# A helical minibinder against HupG

This site on hydrogenase expression/formation protein HupG, from Nitrobacteraceae, mixes greasy side chains with acidic ones. A binder has to cover valines, a leucine and a tryptophan while giving the nearby carboxylates either a polar partner or room for water.

Target sequence: MEFQVGKHDLTRHGLNEVDAATVDHFLGAADEAGAIAVLLSAGDPNRFPEATDVAVVLPELIAAFGGRLRGAVIARGDESALGQRFGVRVQPTLIFVAKGETLGLIAKIQDWSVYVDRITKLIDRPRGQSAAVAVTIVPQHRTQGVEL

Starting binder, 67 residues: MSLEERLKEFEKEFKKLKSNDPDDPYPYYELYLEYMSKIKSPEERQKFMEVYLKFMRKRHEEYRKRQ

Predicted structure:
Amino acid sequence: MEFQVGKHDLTRHGLNEVDAATVDHFLGAADEAGAIAVLLSAGDPNRFPEATDVAVVLPELIAAFGGRLRGAVIARGDESALGQRFGVRVQPTLIFVAKGETLGLIAKIQDWSVYVDRITKLIDRPRGQSAAVAVTIVPQHRTQGVEL
Amino acid sequence: MSLEERLKEFEKEFKKLKSNDPDDPYPYYELYLEYMSKIKSPEERQKFMEVYLKFMRKRHEEYRKRQ
Repeated sequence: MEFQVGKHDLTRHGLNEVDAATVDHFLGAADEAGAIAVLLSAGDPNRFPEATDVAVVLPELIAAFGGRLRGAVIARGDESALGQRFGVRVQPTLIFVAKGETLGLIAKIQDWSVYVDRITKLIDRPRGQSAAVAVTIVPQHRTQGVEL
Repeated sequence: MSLEERLKEFEKEFKKLKSNDPDDPYPYYELYLEYMSKIKSPEERQKFMEVYLKFMRKRHEEYRKRQ
């Protein structure tokens, strides 16, 4: 069953919707598919005009990543509660979640290349943060210790 | 019609909308839908998204300066 997008709310067009009662099922379904869940906390487009542009971007990101992303928009009435849960401070924001962890947030509208670059890094994250070997450290050249 | 020709047409139409009413989001969304309906290959859609988002980001920067 497809969610119906409201005629006057451009942030909903073509997007599945989740709320506080359904979000965990959506996250679990994404995990079962081996995909990263992407939640859009759009905000009121009358107050946050970038919201409609981020809503336009999300379906194209999903298509560009070939099933590795599953996207939904957060129901307007639950943006505050779910925003608090995922650490959203500004709208619009895309929230990336997998396996019970918030992998990252992308706030406001960005250049296409920024979206692609950041999402590619989330998908390509190195396995495990610990390369614990008995004093023999070998994985360092792949991660490049870049200071943030 | 080639992607290059479509991008030139898009830029022309975008500038008309910006000159007329830069803050109304609906004409920009309709323009987006019109062009994306014509661009089918994944590679060309990504190139269009690069151009589209650069124009939209500049539009929003200009909006913020007026606030």

The binder's helix 2 lies against the target's L10 and V56, while helix 3 runs from the target's E60 and W112 past D53 to P49. All structures here are computed, and effects on binding are judged from those models, not measured. Each mutant is built on and compared with the best design so far, the incumbent.

## The target's W112 and the face of helix 2

Mutant 1. With Q46S, Y52K and R59K, interaction with the target is predicted to be strongly disfavoured. In helix 3, S46 adds a hydrogen bond to the target's W112, K52 replaces tyrosine's hydrogen bond to the target's D53 with a salt bridge, and position 59 loses a marginal contact. The new polar pairs look attractive, but a lysine near a hydrophobic patch may be costly to strip of water. The starting design remains the incumbent.

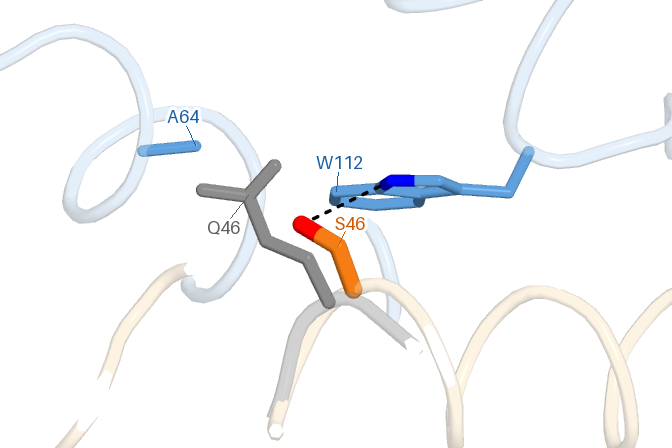
Q46S beside the target's A64 and W112, with the old side chain gray, the new one orange and target residues blue. The close-ups each come from a single predicted structure, whose polar contacts are dashed; the text goes by what most predictions agree on, which may be fewer bonds.

Mutant 2. The swap is Y32W, and the modelled binder is much looser than the incumbent. The larger ring in helix 2 still covers the target's V56 and now reaches its E60, but the binder's M36 loses contact with that glutamate. The indole may crowd its neighbour, and it is not kept.

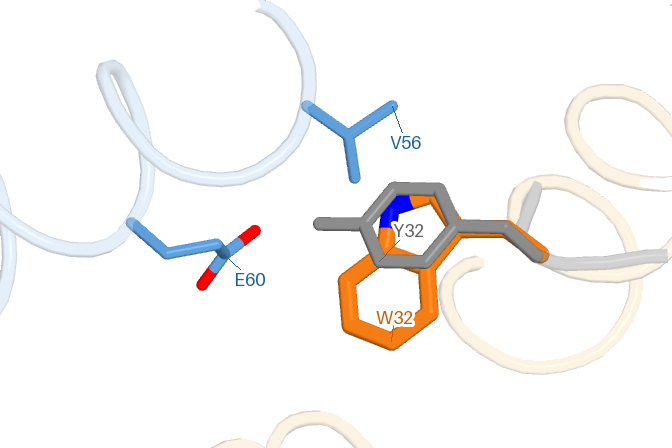
Y32W with the target's V56 and E60.

Mutant 3. Y26E, Y29R and F55V are predicted to make a far poorer binder. Y26 had covered the target's L10 and hydrogen-bonded to the backbone of its H8; glutamate does neither. R29 retains the target's V56 but lets go of L10 and H13, while position 55 has no steady contact either way. Trading aromatic rings for charges on this face is the likely cost, and the incumbent stands.

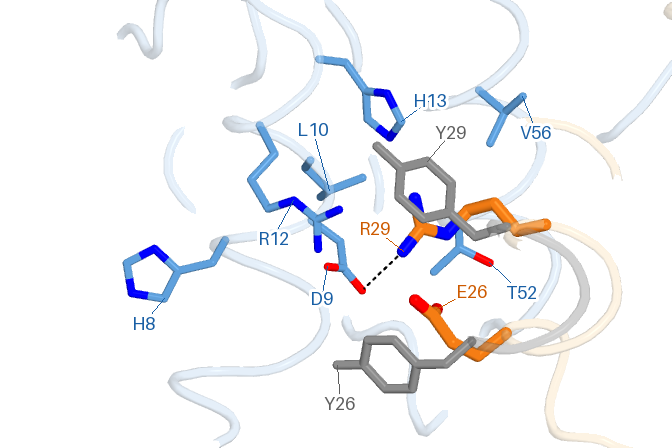
Y29R and Y26E near the target's H8, L10, H13 and V56.

Mutant 4. For Q46S alone, the predicted call is better. Glutamine rested against the target's W112, whereas serine hydrogen-bonds to it, suggesting that a short polar group suits the edge of this ring. Q46S enters the incumbent. The result also points to one or both lysines as the trouble in mutant 1.

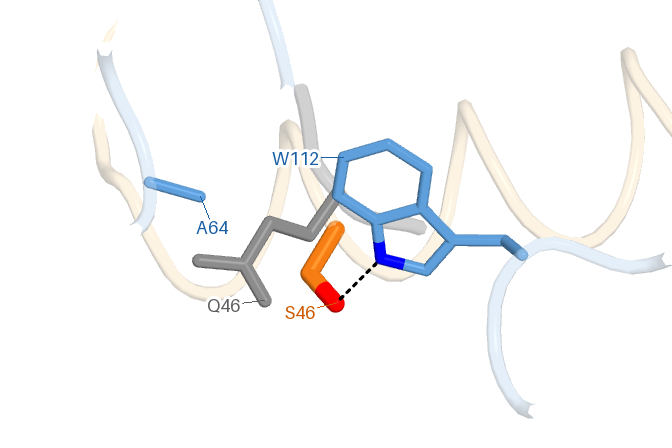
Q46S with the target's A64 and W112.

## Along helix 3 and the loop before helix 2

Mutant 5. Under M49L, the modelled interaction is strongly disfavoured. Leucine touches the target's E60 and W112 just as methionine does, but farther along helix 3, R57 loses its hydrogen bond to the backbone of the target's I109. In this setting, a branched side chain may seat the helix differently from flexible methionine. M49 stays.

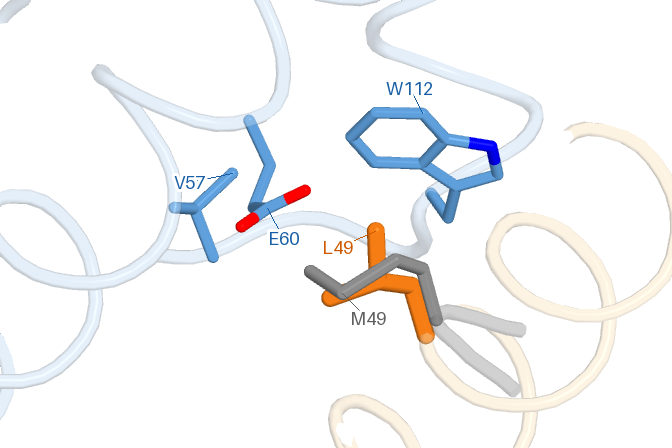
M49L among the target's V57, E60 and W112.

Mutant 6. D24E gives a binder that is predicted to be looser. Neither acid at this loop position makes steady contact with the target. Elsewhere, the binder's Y29 loses its hydrogen bond to the target's H13, and R59 its salt bridge to the target's D53. Any effect appears indirect, and the swap is dropped.

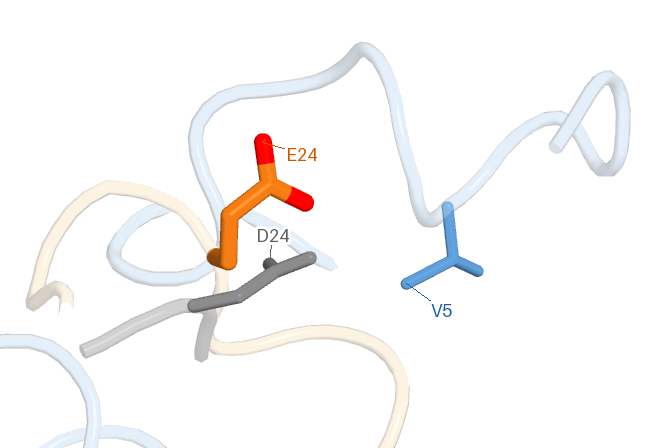
D24E near the target's V5.

Mutant 7. D21H, L53T and R64K leave predicted binding about unchanged. Threonine gives up leucine's contacts with the target's V57, I109 and Y115, but stays against D111 and W112 and hydrogen-bonds to the W112 backbone. K64 loses arginine's salt bridge to the target's E50, and loop position 21 stays off the interface. Gains and losses may cancel; none of the swaps is adopted here.

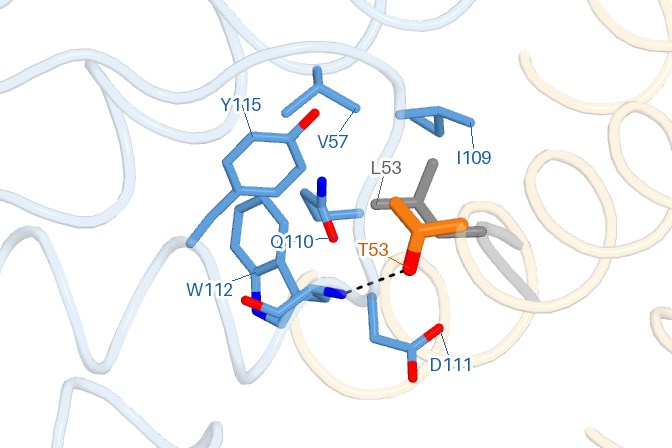
L53T among the target's V57, I109, D111, W112 and Y115.

Mutant 8. For Y63Q, the computed call is much worse. Near the end of helix 3, tyrosine lies against the target's P49, which glutamine only grazes. Aromatic rings pair well with proline, so this loss plausibly matters, though the binder's M36 and L53 also shed contacts. Y63 is retained.

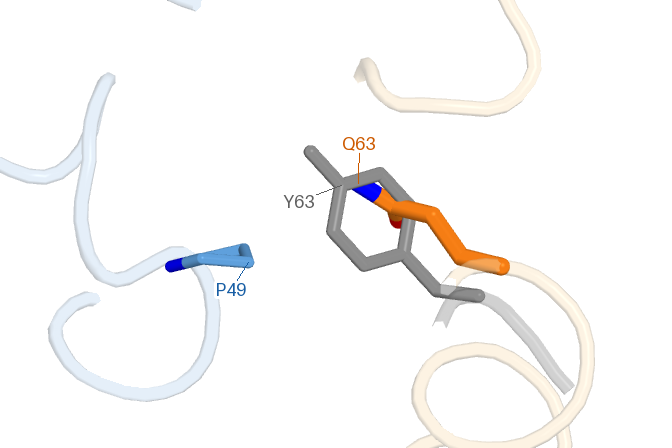
Y63Q beside the target's P49.

Mutant 9. With R64K alone, interaction with the target is expected to be essentially unaffected. Lysine gives up the salt bridge to the target's E50 and, like arginine, sits near the target's positively charged K108. That bridge seems to be worth little, perhaps because water competes for it. The incumbent keeps R64.

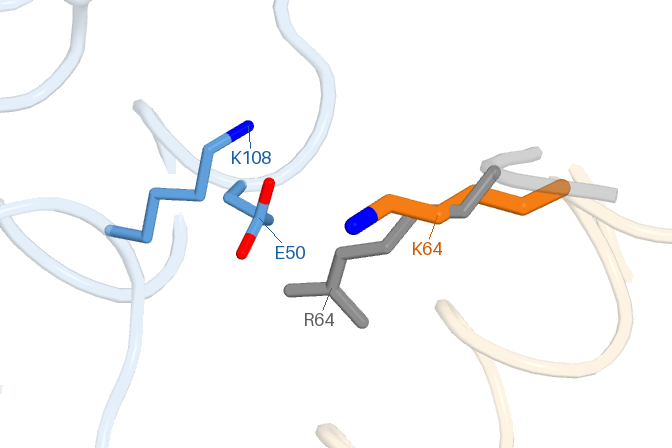
R64K with the target's E50 and K108.

## Helix 2 and its neighbours across the interface

Mutant 10. Combining Y26W, E50L and R64K yields a modelled binder about as tight as the incumbent. The pose shifts, with W26 hydrogen-bonding to the target's H8 and spreading over its D9, L10 and P45. L50 stays against the target's W112, K64 has no steady partner, and S46 loses its hydrogen bond. The broader aromatic contact may only offset losses elsewhere, and the set is not kept.

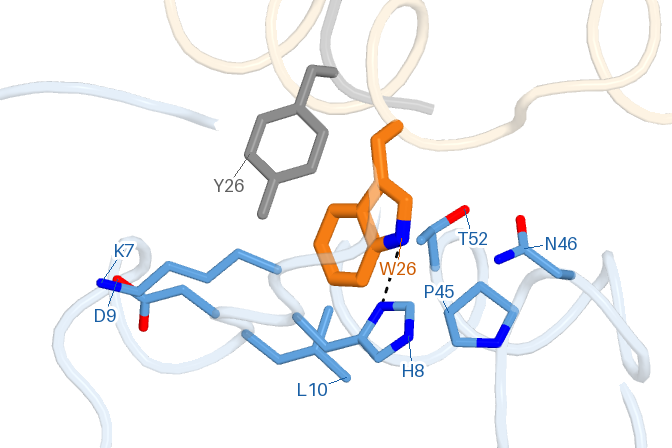
Y26W among the target's H8, D9, L10 and P45.

Mutant 11. Y29R, Y32L and L33F are predicted to make a poorer binder, and the pose moves. R29 leaves the target's L10 and H13 for F3, while still touching V56. L32 scarcely reaches that valine, but F33 meets it, where L33 had no steady contact. Losing the two tyrosines may outweigh the new ring, although their separate effects are unknown. The incumbent is unchanged.

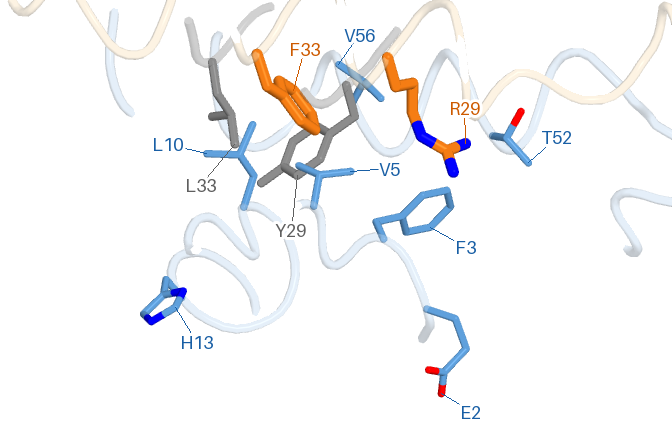
Y29R and L33F near the target's F3, L10, H13 and V56.

Mutant 12. For E30K, Y32L and M49I, the predicted call is much worse, so all are discarded. Position 30 has no steady target contact with either charge. L32 again falls short of the target's V56, while I49 keeps the target's E60 and W112. The binder's S46 hydrogen bond and K54 salt bridge also disappear. With mutant 2, this hints that tyrosine is a good size for position 32.

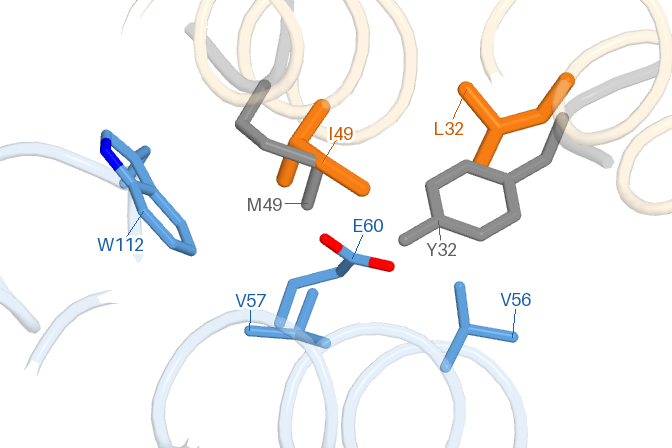
M49I and Y32L with the target's V56, V57, E60 and W112.

Mutant 13. Under Y26K, P27K and R57P, the modelled interaction is strongly disfavoured. The pose shifts, and none of the new residues holds the target. Gone are Y26's contacts around the target's H8 and L10, and R57's hold on the target's I109 to D111, salt bridge included. Proline can also disrupt helix 3, since it lacks a backbone NH. The incumbent stays.

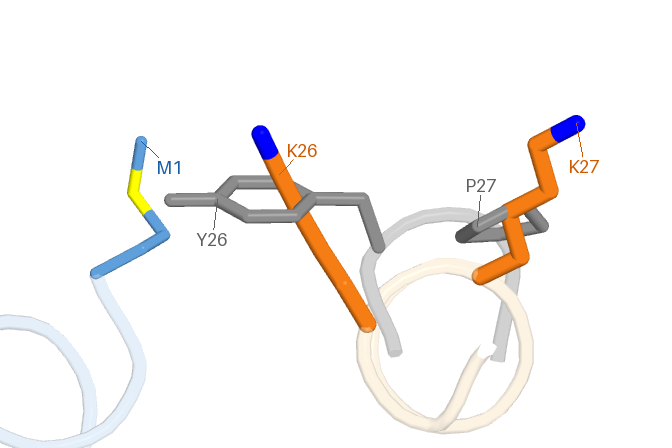
Y26K and P27K with the target's M1, the old binder laid onto the new pose.

## The rim and the central valines

Mutant 14. The swap is D24N, and predicted binding is about as tight as before. Like aspartate, asparagine makes no steady target contact. Set beside D24E, this suggests that side-chain length matters more than charge in this loop. D24 remains.

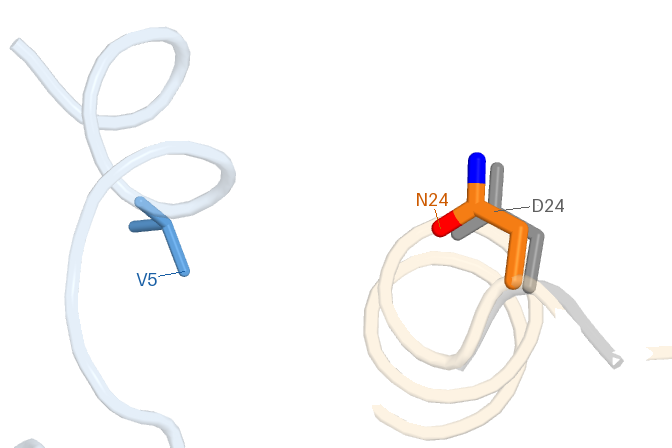
D24N near the target's V5.

Mutant 15. E50S is expected to leave binding much as it is. The binder's glutamate lay against the target's W112 and S113, while serine merely brushes W112. These contacts seem to add little, consistent with the neutral result of the mutant carrying E50L. The swap is not adopted.

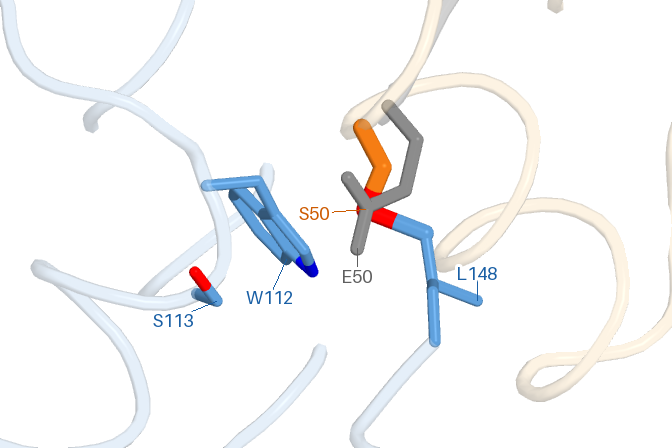
E50S beside the target's W112 and S113.

Mutant 16. For M49I, the computed call is worse. Isoleucine keeps the target's E60 and W112 and adds V57, yet the binder's R57 loses its hydrogen bond to the backbone of the target's I109, as in mutant 5. Branching may again disturb how the helix sits, so extra contact need not mean a better fit. M49 stays.

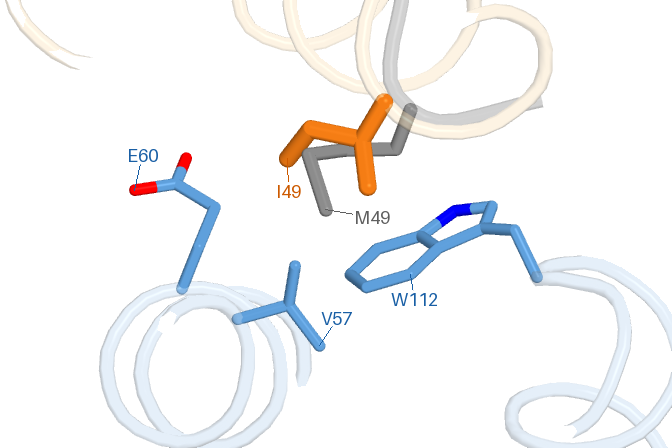
M49I among the target's V57, E60 and W112.

Mutant 17. With L33F, Y52F and L53T, interaction with the target is predicted to be favoured. F33 reaches the target's V5, L10 and V56. F52, lacking tyrosine's hydroxyl, settles onto the target's V56 and V57, and T53 hydrogen-bonds to the backbone of its W112. The binder's Y29 also moves from the target's H13 to hydrogen-bond with its D53. Fuller cover of the hydrophobic patch is a plausible explanation, but no swap is tested alone. All three enter the incumbent.

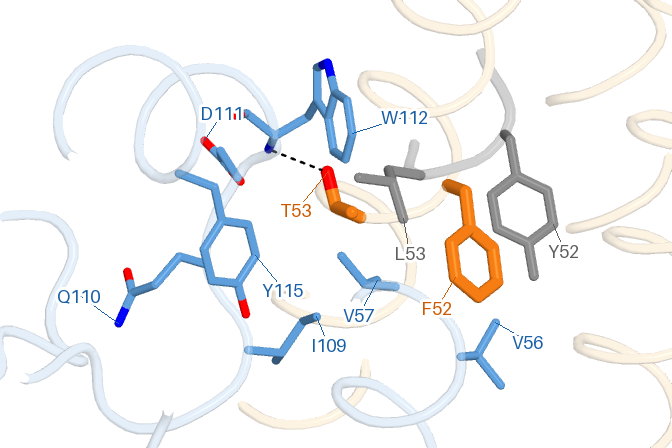
L53T and Y52F with the target's V56, V57, D111 and W112.

Mutant 18. M49L, tried on this new incumbent, gives a modelled binder about equally tight. Leucine keeps the target's E60 and W112 but loses V57. The contrast with mutant 5 suggests that the cost of branching depends on the neighbours, perhaps because F52 now covers that valine or T53 steadies the helix. Methionine is kept.

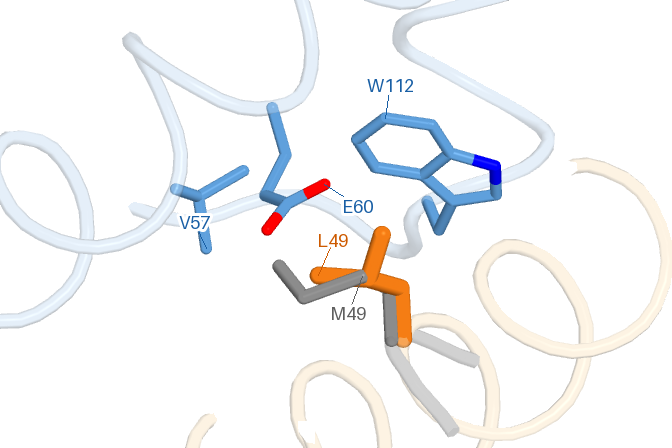
M49L with the target's V57, E60 and W112.

Mutant 19. Y29R, M49L and Y63W are predicted to make a far poorer binder. R29 gains a salt bridge to the target's D9 but forfeits tyrosine's hydrogen bonds to D53 and its contacts with V5 and T52. L49 behaves as before, and W63 reaches the target's P49, which Y63 no longer holds steadily. As M49L alone is neutral here, suspicion falls on the other swaps, especially Y29R, since every mutant carrying it fares worse. The incumbent stands.

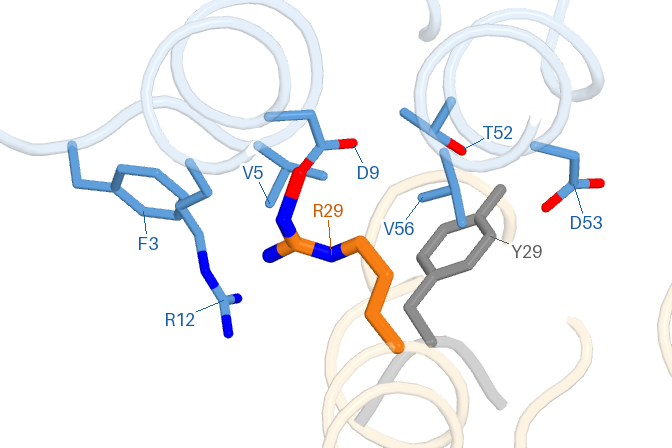
Y29R among the target's V5, D9, T52, D53 and V56.

## The whole interface

The best design overall is mutant 17, carrying L33F, Q46S, Y52F and L53T. Its predicted binding is far better than that of the start, and its interface is modelled with confidence.

Final sequence: MSLEERLKEFEKEFKKLKSNDPDDPYPYYELYFEYMSKIKSPEERSKFMEVFTKFMRKRHEEYRKRQ

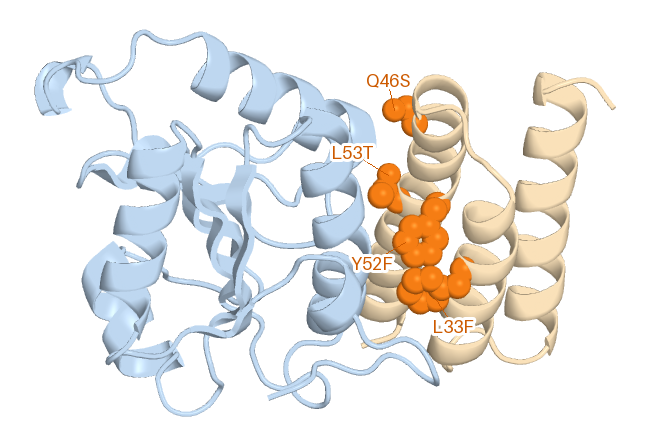
The final complex, with the target pale blue, the binder pale orange and the side chains that differ from the start as orange spheres.

The predictions favour aromatic cover for the target's V5, L10, V56 and V57, supplied by the binder's Y26, Y29, Y32, F33 and F52. Beside the target's W112, they favour small hydrogen-bonding side chains, S46 and T53, with flexible methionine the safest choice at 49. Of the adopted swaps, only Q46S shows a benefit in isolation.

The target's acids are met by the binder's R45 at E60, R57 at D111, and Y29 and H60 at D53. Binder positions 50 and 64 appear tolerant. Y63 is prudent to keep, although it has no steady contact in the final model.

The models argue against tryptophan at 32, glutamate at 24 and isoleucine at 49. On the evidence of combined swaps, they also discourage charged residues at 26, 29 and 52, leucine at 32 and proline at 57. A new salt bridge does not appear to make up for a lost aromatic ring on this surface.